# Fitting a helical minibinder to an oxidoreductase-like domain

How does a small protein cover a surface that is both greasy and charged? Hydrocarbon side chains benefit from being hidden from water, whereas lysines and arginines are costly to bury without a partner. Both kinds lay close together on our target, an oxidoreductase-like domain-containing protein from Gammaproteobacteria.

Target sequence: MSIKPDRITAMQQIIDAVKAEFPLYQQDTFTCGPDNSCVGCPKKLMDLVDTELQYWQHQLDRGIAPGFDDLNQFGKMCKNVRRALVRNNRITA

We began with this 79-residue minibinder: PPPAGATPESRAAVEEAVKYMDAGIADLEKNGPAVPPAKIEEYFEEAEKIGKEHEPNMSKDEQEKAALFFWLITVVLIQ

Predicted structure:
């Protein structure tokens, strides 16, 4: 059996994976479409993800472990954002 | 130990969920990025349901297995 990570380690690894794979700070992700719609806008999504990463990094640095709901909500965010990034050709599927 | 209020019915449901999670963890560890995107979506949705429906009835070890499953799904999804 593999050694299971604790919840702090698990969330830290998710944070690290997001930073490695999502285009959080690419210049073209900071623009919205010409109609000013931000629904599914990559810039707004990267701002959201960055905010959540900073929040959880701060919590982990204080030794505060995520609960199930926190891991679920964060994972759901990652799933929805990744789908939007693929649809907008920002990352490959 | 199982939480207070555990019943044979809740234990049977949790044990079935654990079997699903064990199979999913093994698949993700073995196949990783090769797991089809549709299967990753299924794992995420089923893991979410398992957590919402069964977490209060899980032992500590079972809860940590669910956390491992969430973690592994998310890492594979991102990569």

The binder's second and third helices faced a mostly helical site. A script chose the edits, and each variant was built on and compared with the baseline, meaning the best design up to that point. All structures and changes in binding came from computation, and none were measured at the bench.

## 1. E48->M/A67->R

We start with E48->M/A67->R, whose predicted effect was strongly negative. In the binder's second helix, E48 had rested against target N72 and formed a salt bridge with target K76. In the third, A67 had only grazed the target's R7, F68 and L71. The variant had no reliable bound arrangement. A long, positive arginine beside target R7 may have been unwelcome, but the edits were not separated, and both were dropped.

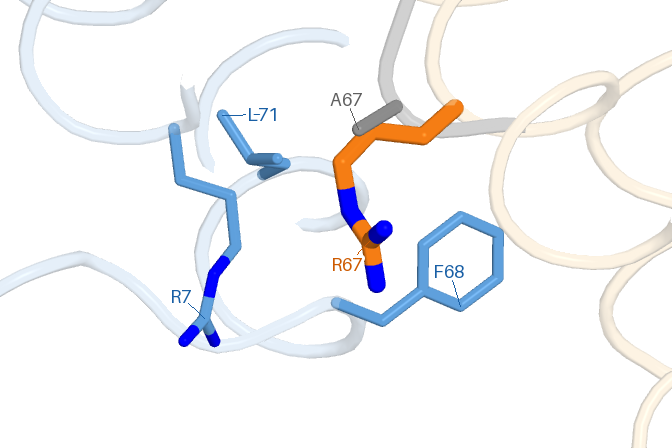
Binder edit A67->R near target R7, F68 and L71, with the old side chain gray, the new one orange and target residues blue. Here and below, any dashes link polar atoms that lie close in one sampled model; the text goes by what most predictions agree on, which may be fewer bonds.

## 2. W71->L

With W71->L, predicted affinity rose. The tryptophan, in the binder's third helix, had covered target P5, A10, Q13 and I14 and hydrogen-bonded to Q13. Leucine kept only A10 and Q13. Nearby, binder L68 let go of target K4, but D61 formed a salt bridge with that lysine and E64 leaned on it, while binder A67 met target R7. The smaller side chain may have let the helix settle differently. This became the baseline.

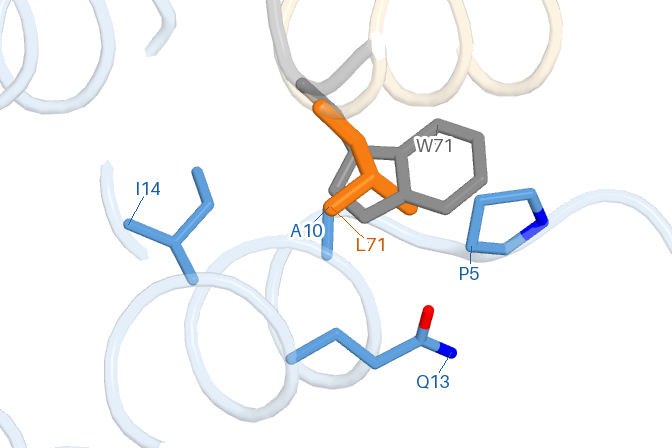
Binder edit W71->L with target P5, A10, Q13 and I14.

## 3. E64->V

E64->V left predicted affinity about where it was. Valine lay against the target's loop residue K4, as glutamate had. Binder L71 gained target I14, while the salt bridge from binder D61 to target K4 and a backbone hydrogen bond between binder I78 and target R82 disappeared. A negative charge at position 64 therefore seemed dispensable. The baseline stayed.

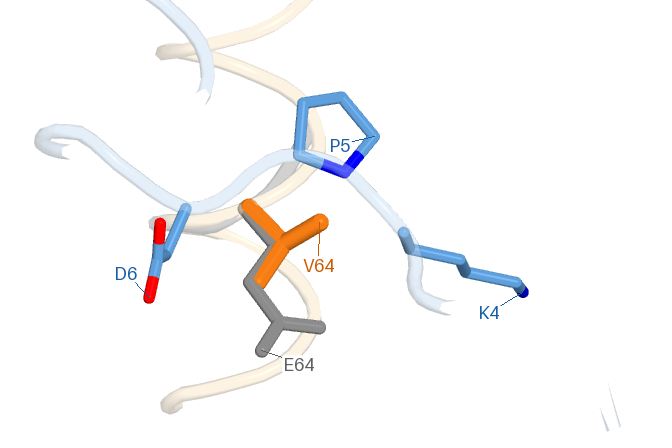
Binder edit E64->V beside target K4, P5 and D6.

## 4. E41->W

E41->W made the design far less likely to bind, by the model. This second-helix glutamate had formed a salt bridge with target K79. With tryptophan, the binder could not be placed with confidence, leaving no new contacts to explain the result. Perhaps the large, rigid indole was hard to accommodate. The binder kept E41.

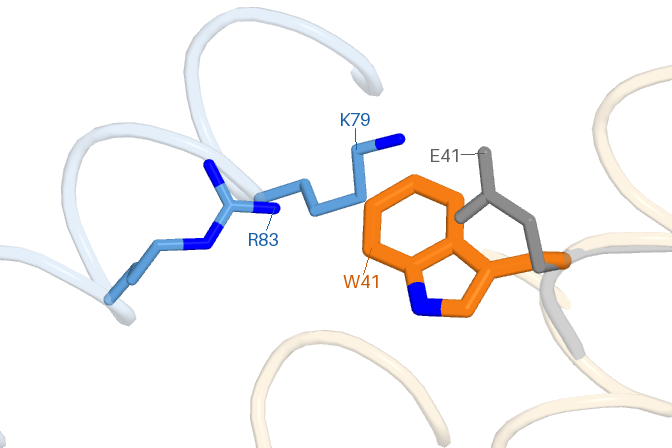
Binder edit E41->W, laid onto the baseline's pose, near target K79 and R83.

## 5. E48->G/E64->N

For E48->G/E64->N, the predicted effect was positive. Glycine gave up the salt bridge to target K76 and only skimmed target N72. Asparagine extended position 64's reach from target K4 to P5 and D6 as well, and binder K65 also came against K4. A neutral amide might suit the neighborhood of acidic D6 better than a carboxylate, though neither edit could be credited alone. Both were carried forward.

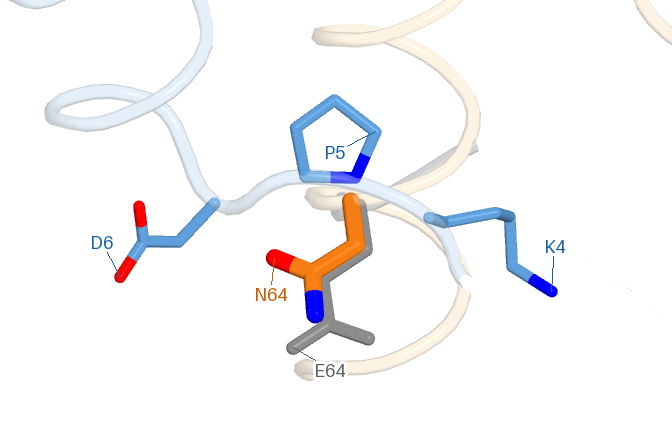
Binder edit E64->N alongside target K4, P5 and D6.

## 6. E41->D

E41->D made no appreciable difference to predicted binding. Glutamate had both lain along target K79 and paired with its charge. Aspartate, shorter by a methylene group, kept just the salt bridge, suggesting that the extra contact was worth little. The edit was not retained.

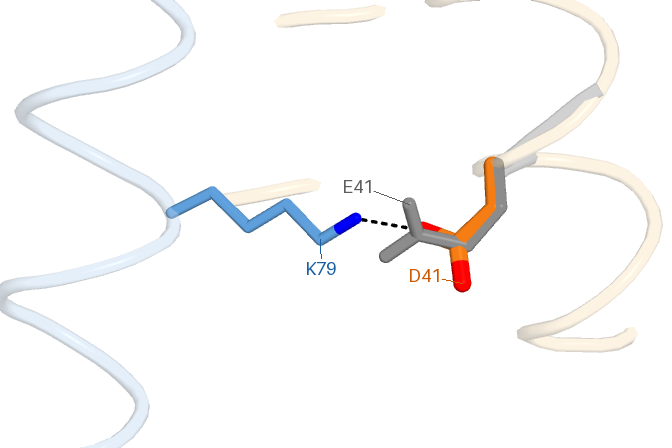
Binder edit E41->D opposite target K79.

## 7. F44->D/Q63->Y

Predicted affinity fell steeply with F44->D/Q63->Y. Binder F44 had spread its ring over target N72, G75 and K76, and aspartate exchanged that for a salt bridge to target K79. Tyrosine kept glutamine's contact with target F68, hydrogen-bonded to its backbone and reached target R7 and G67. Elsewhere, binder E55 lost its salt bridge to target R7, and binder N64 left target K4 and P5.

Glycine leaves an open patch on a helix that a flat ring can cover, so uncovering target G75 was a plausible cost, although the tyrosine could also have contributed. Neither edit was kept.

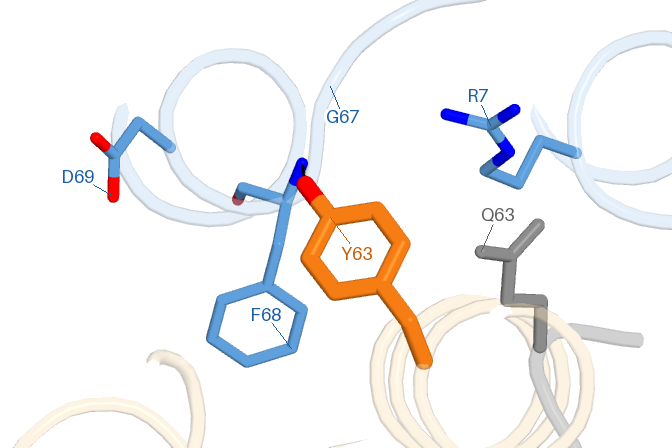
Binder edit Q63->Y with target R7, G67, F68 and D69.

## 8. A67->D

A67->D had a large negative predicted effect. The alanine had sat against target R7, and one might have expected an acid to pair with that arginine. Instead, no dependable complex emerged. With target F68 and L71 also nearby, the likely problem was forcing a larger, charged group into a tight, partly hydrophobic space. Alanine stayed.

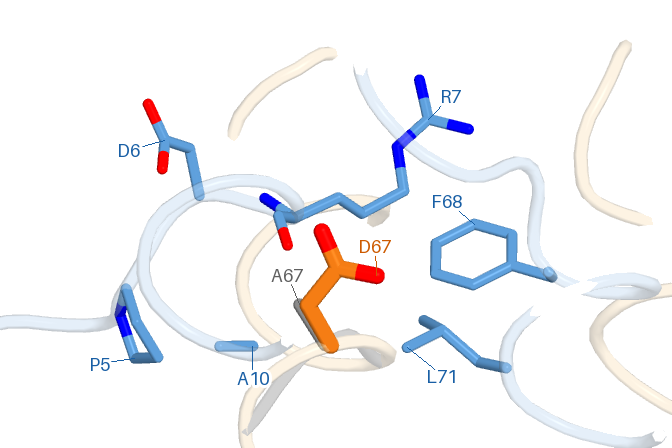
Binder edit A67->D, laid onto the baseline's pose, among target P5, D6, R7, A10, F68 and L71.

## 9. G48->A

After G48->A, the design was about as likely to bind as before, by the model. The added methyl group turned a glancing touch on target N72 into a fuller contact. Alanine also generally favors helices more than glycine does, yet neither feature brought a clear benefit, and the baseline kept G48.

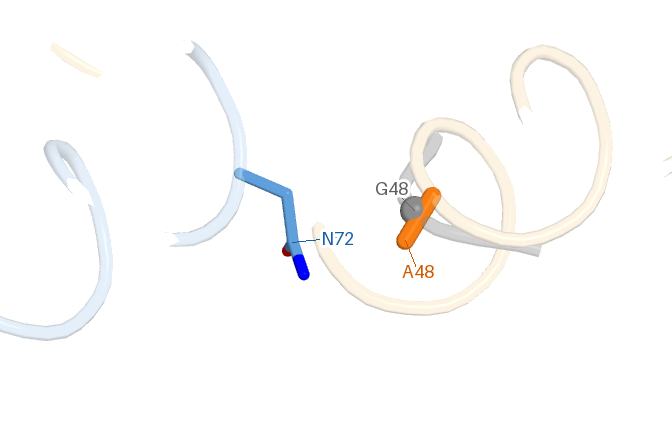
Binder edit G48->A next to target N72.

## 10. K65->Y

K65->Y lowered predicted affinity. At this third-helix position, both lysine and tyrosine rested against target K4. Removing a positive charge beside another might have looked helpful on paper, and the contacts did not explain the decline. The binder retained its lysine.

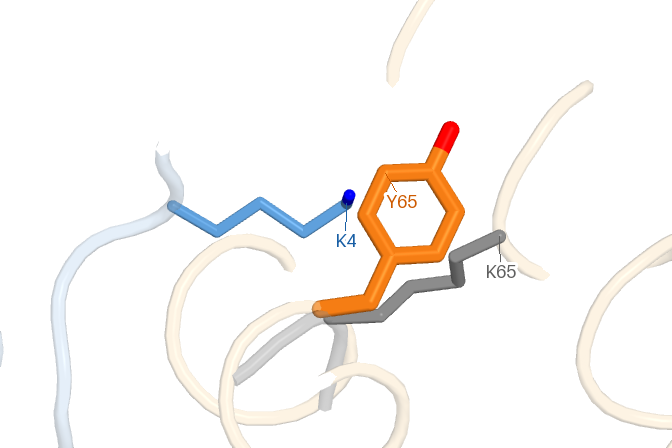
Binder edit K65->Y beside target K4.

## 11. L71->Q

The predicted effect of L71->Q was neutral. Glutamine met target A10 and Q13 just as leucine had. Farther along the helix, binder T74 reached target C78, binder V75 reached target A17, and binder L77 gained a backbone hydrogen bond with target R82. Position 71 apparently tolerated a polar side chain of moderate size, but leucine remained in the baseline.

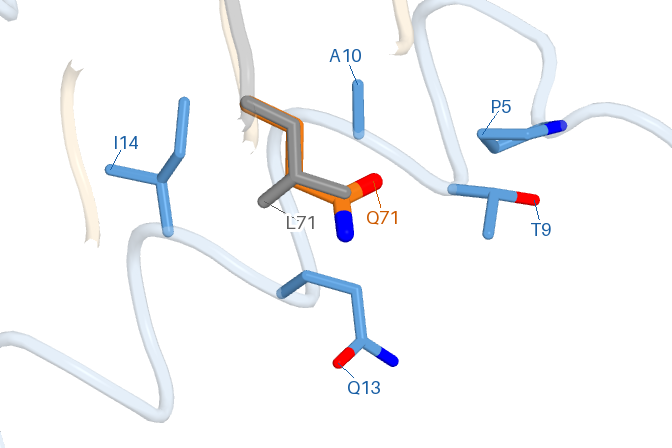
Binder edit L71->Q with target P5, T9, A10, Q13 and I14.

## 12. L68->E

Predicted affinity held steady with L68->E. Glutamate took over leucine's contact with target P5, presumably through its methylene groups, while binder N64 and K65 both drew away from target K4. This edge of the interface seemed able to absorb a charge and some rearrangement. The baseline was unchanged.

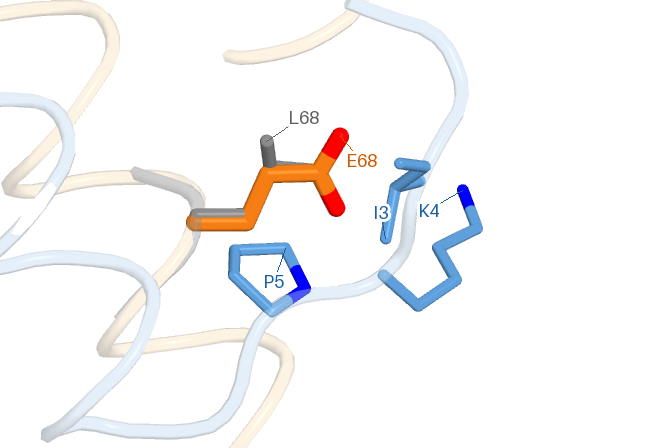
Binder edit L68->E near target I3, K4 and P5.

## 13. G51->Y/Q63->T

With G51->Y/Q63->T, the model found binding much less likely. Binder G51 had scarcely reached target F68, whereas tyrosine pressed against both F68 and D69. Threonine preserved position 63's contact with F68. Binder Q79 gained target E21, and binder N64 lost target D6. A bulky ring may have crowded target F68, or the branched threonine may have strained the binder's helix. The pair could not tell us which, and both were discarded.

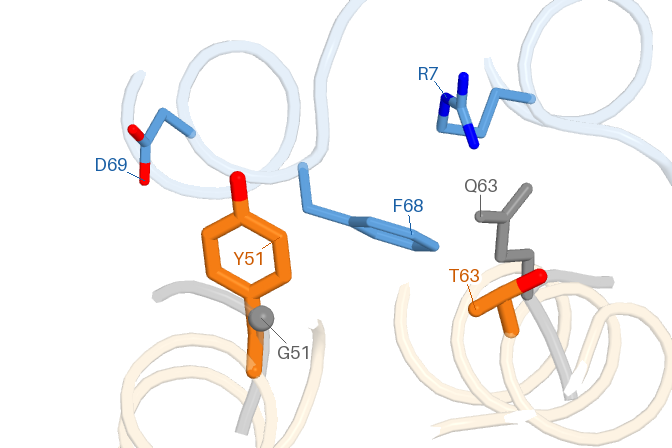
Binder edits G51->Y/Q63->T around target R7, F68 and D69.

## 14. L71->M

L71->M produced essentially no change in predicted affinity. Flexible methionine occupied leucine's place against target A10 and Q13. Binder F44 traded its packing against target N72 for a backbone hydrogen bond and reached target K79, while binder T74 met target G75. As with glutamine, a medium-sized replacement appeared adequate without offering an advantage, so leucine stayed.

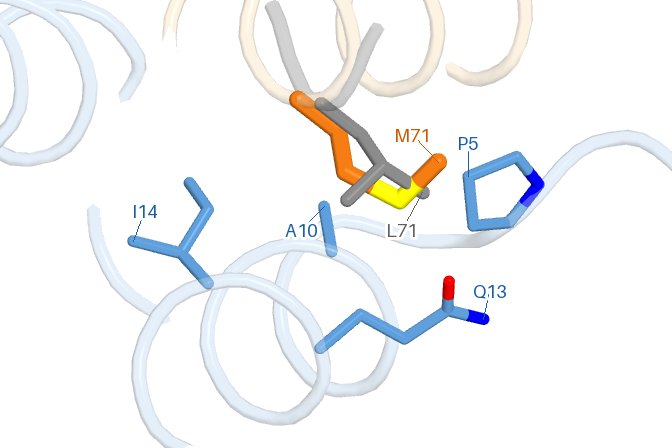
Binder edit L71->M facing target P5, A10, Q13 and I14.

## 15. E41->Y

For E41->Y, the prediction was about level with the baseline. Tyrosine lay against target K79 but could not form glutamate's salt bridge. That charge pair thus seemed optional, and the earlier trouble with tryptophan more probably reflected its particular size or shape. The baseline retained E41.

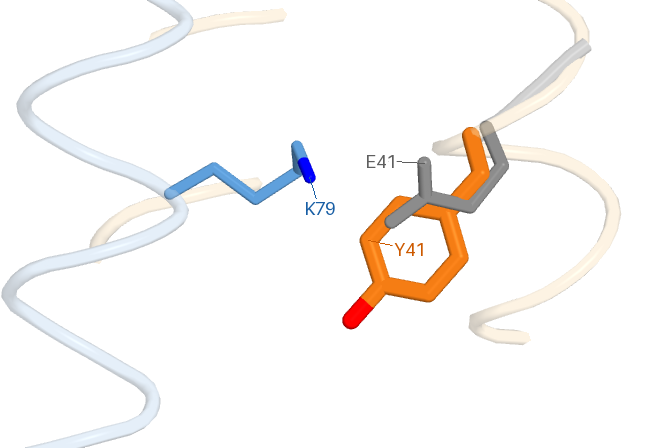
Binder edit E41->Y against target K79.

## 16. L77->A

L77->A made the design more likely to bind, by the model. Near the end of the binder's third helix, alanine maintained leucine's contact with target K79. Binder F44 shifted from target N72 to K79, and binder T74 gained target G75. Less bulk may have eased the fit between the helices, although similar shifts had accompanied L71->M without benefit, so they were not a full explanation. The edit was carried forward.

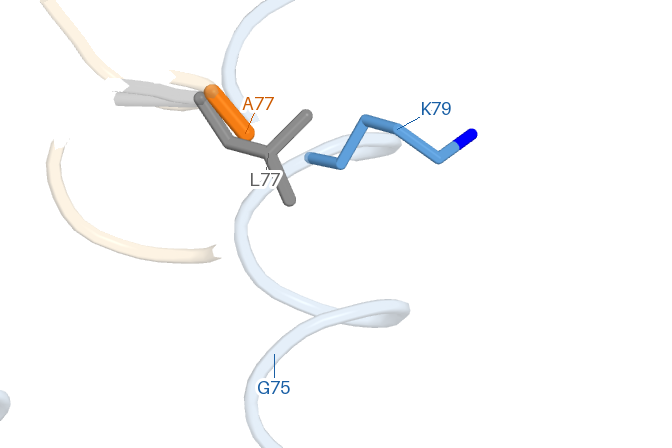
Binder edit L77->A with target G75 and K79.

## The resulting design and what the target wants

The best design overall carried E48->G/E64->N/W71->L/L77->A, and its predicted affinity was far above that of the start. Its interface was modelled with confidence.

Final sequence: PPPAGATPESRAAVEEAVKYMDAGIADLEKNGPAVPPAKIEEYFEEAGKIGKEHEPNMSKDEQNKAALFFLLITVVAIQ

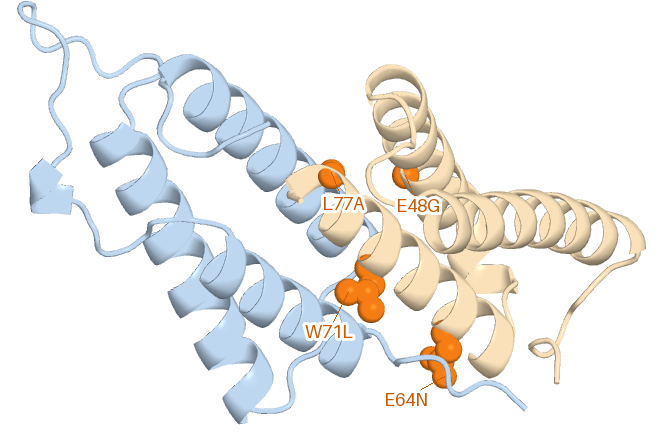
The whole final complex, with the target pale blue, the binder pale orange and side chains that differ from the start as orange spheres.

So what did the predictions favor? The center of the interface was largely hydrophobic. Binder F44 covered target G75, K76 and K79, and binder F70 met target F68, L71 and N72. Binder T74 touched target I14 and G75, while binder I78 nestled among target A17, V18, E21, F22 and C78. Binder E55, Q63 and A66 surrounded target F68, and the binder's last two residues made backbone hydrogen bonds with target R82. Of these positions, only 44 and 63 were edited, so the case for the others rested on the modelled structure.

Around that center, the predictions favored modest side chains on the binder: alanine at 67 and 77, and leucine over tryptophan at 71, where methionine and glutamine served about as well as leucine. Glycine at 48 and asparagine at 64 were favored as a pair, with alanine also acceptable at 48. Position 41 accepted either acid or tyrosine, and 68 accepted leucine or glutamate.

The predictions argued against aspartate at binder position 67, tryptophan at 41 and tyrosine at 65. They also disfavored E48->M/A67->R, F44->D/Q63->Y and G51->Y/Q63->T, each judged only as a pair. Despite the target's many positive charges, they favored keeping the hydrophobic center and giving it compact neighbors over adding acids in pursuit of salt bridges.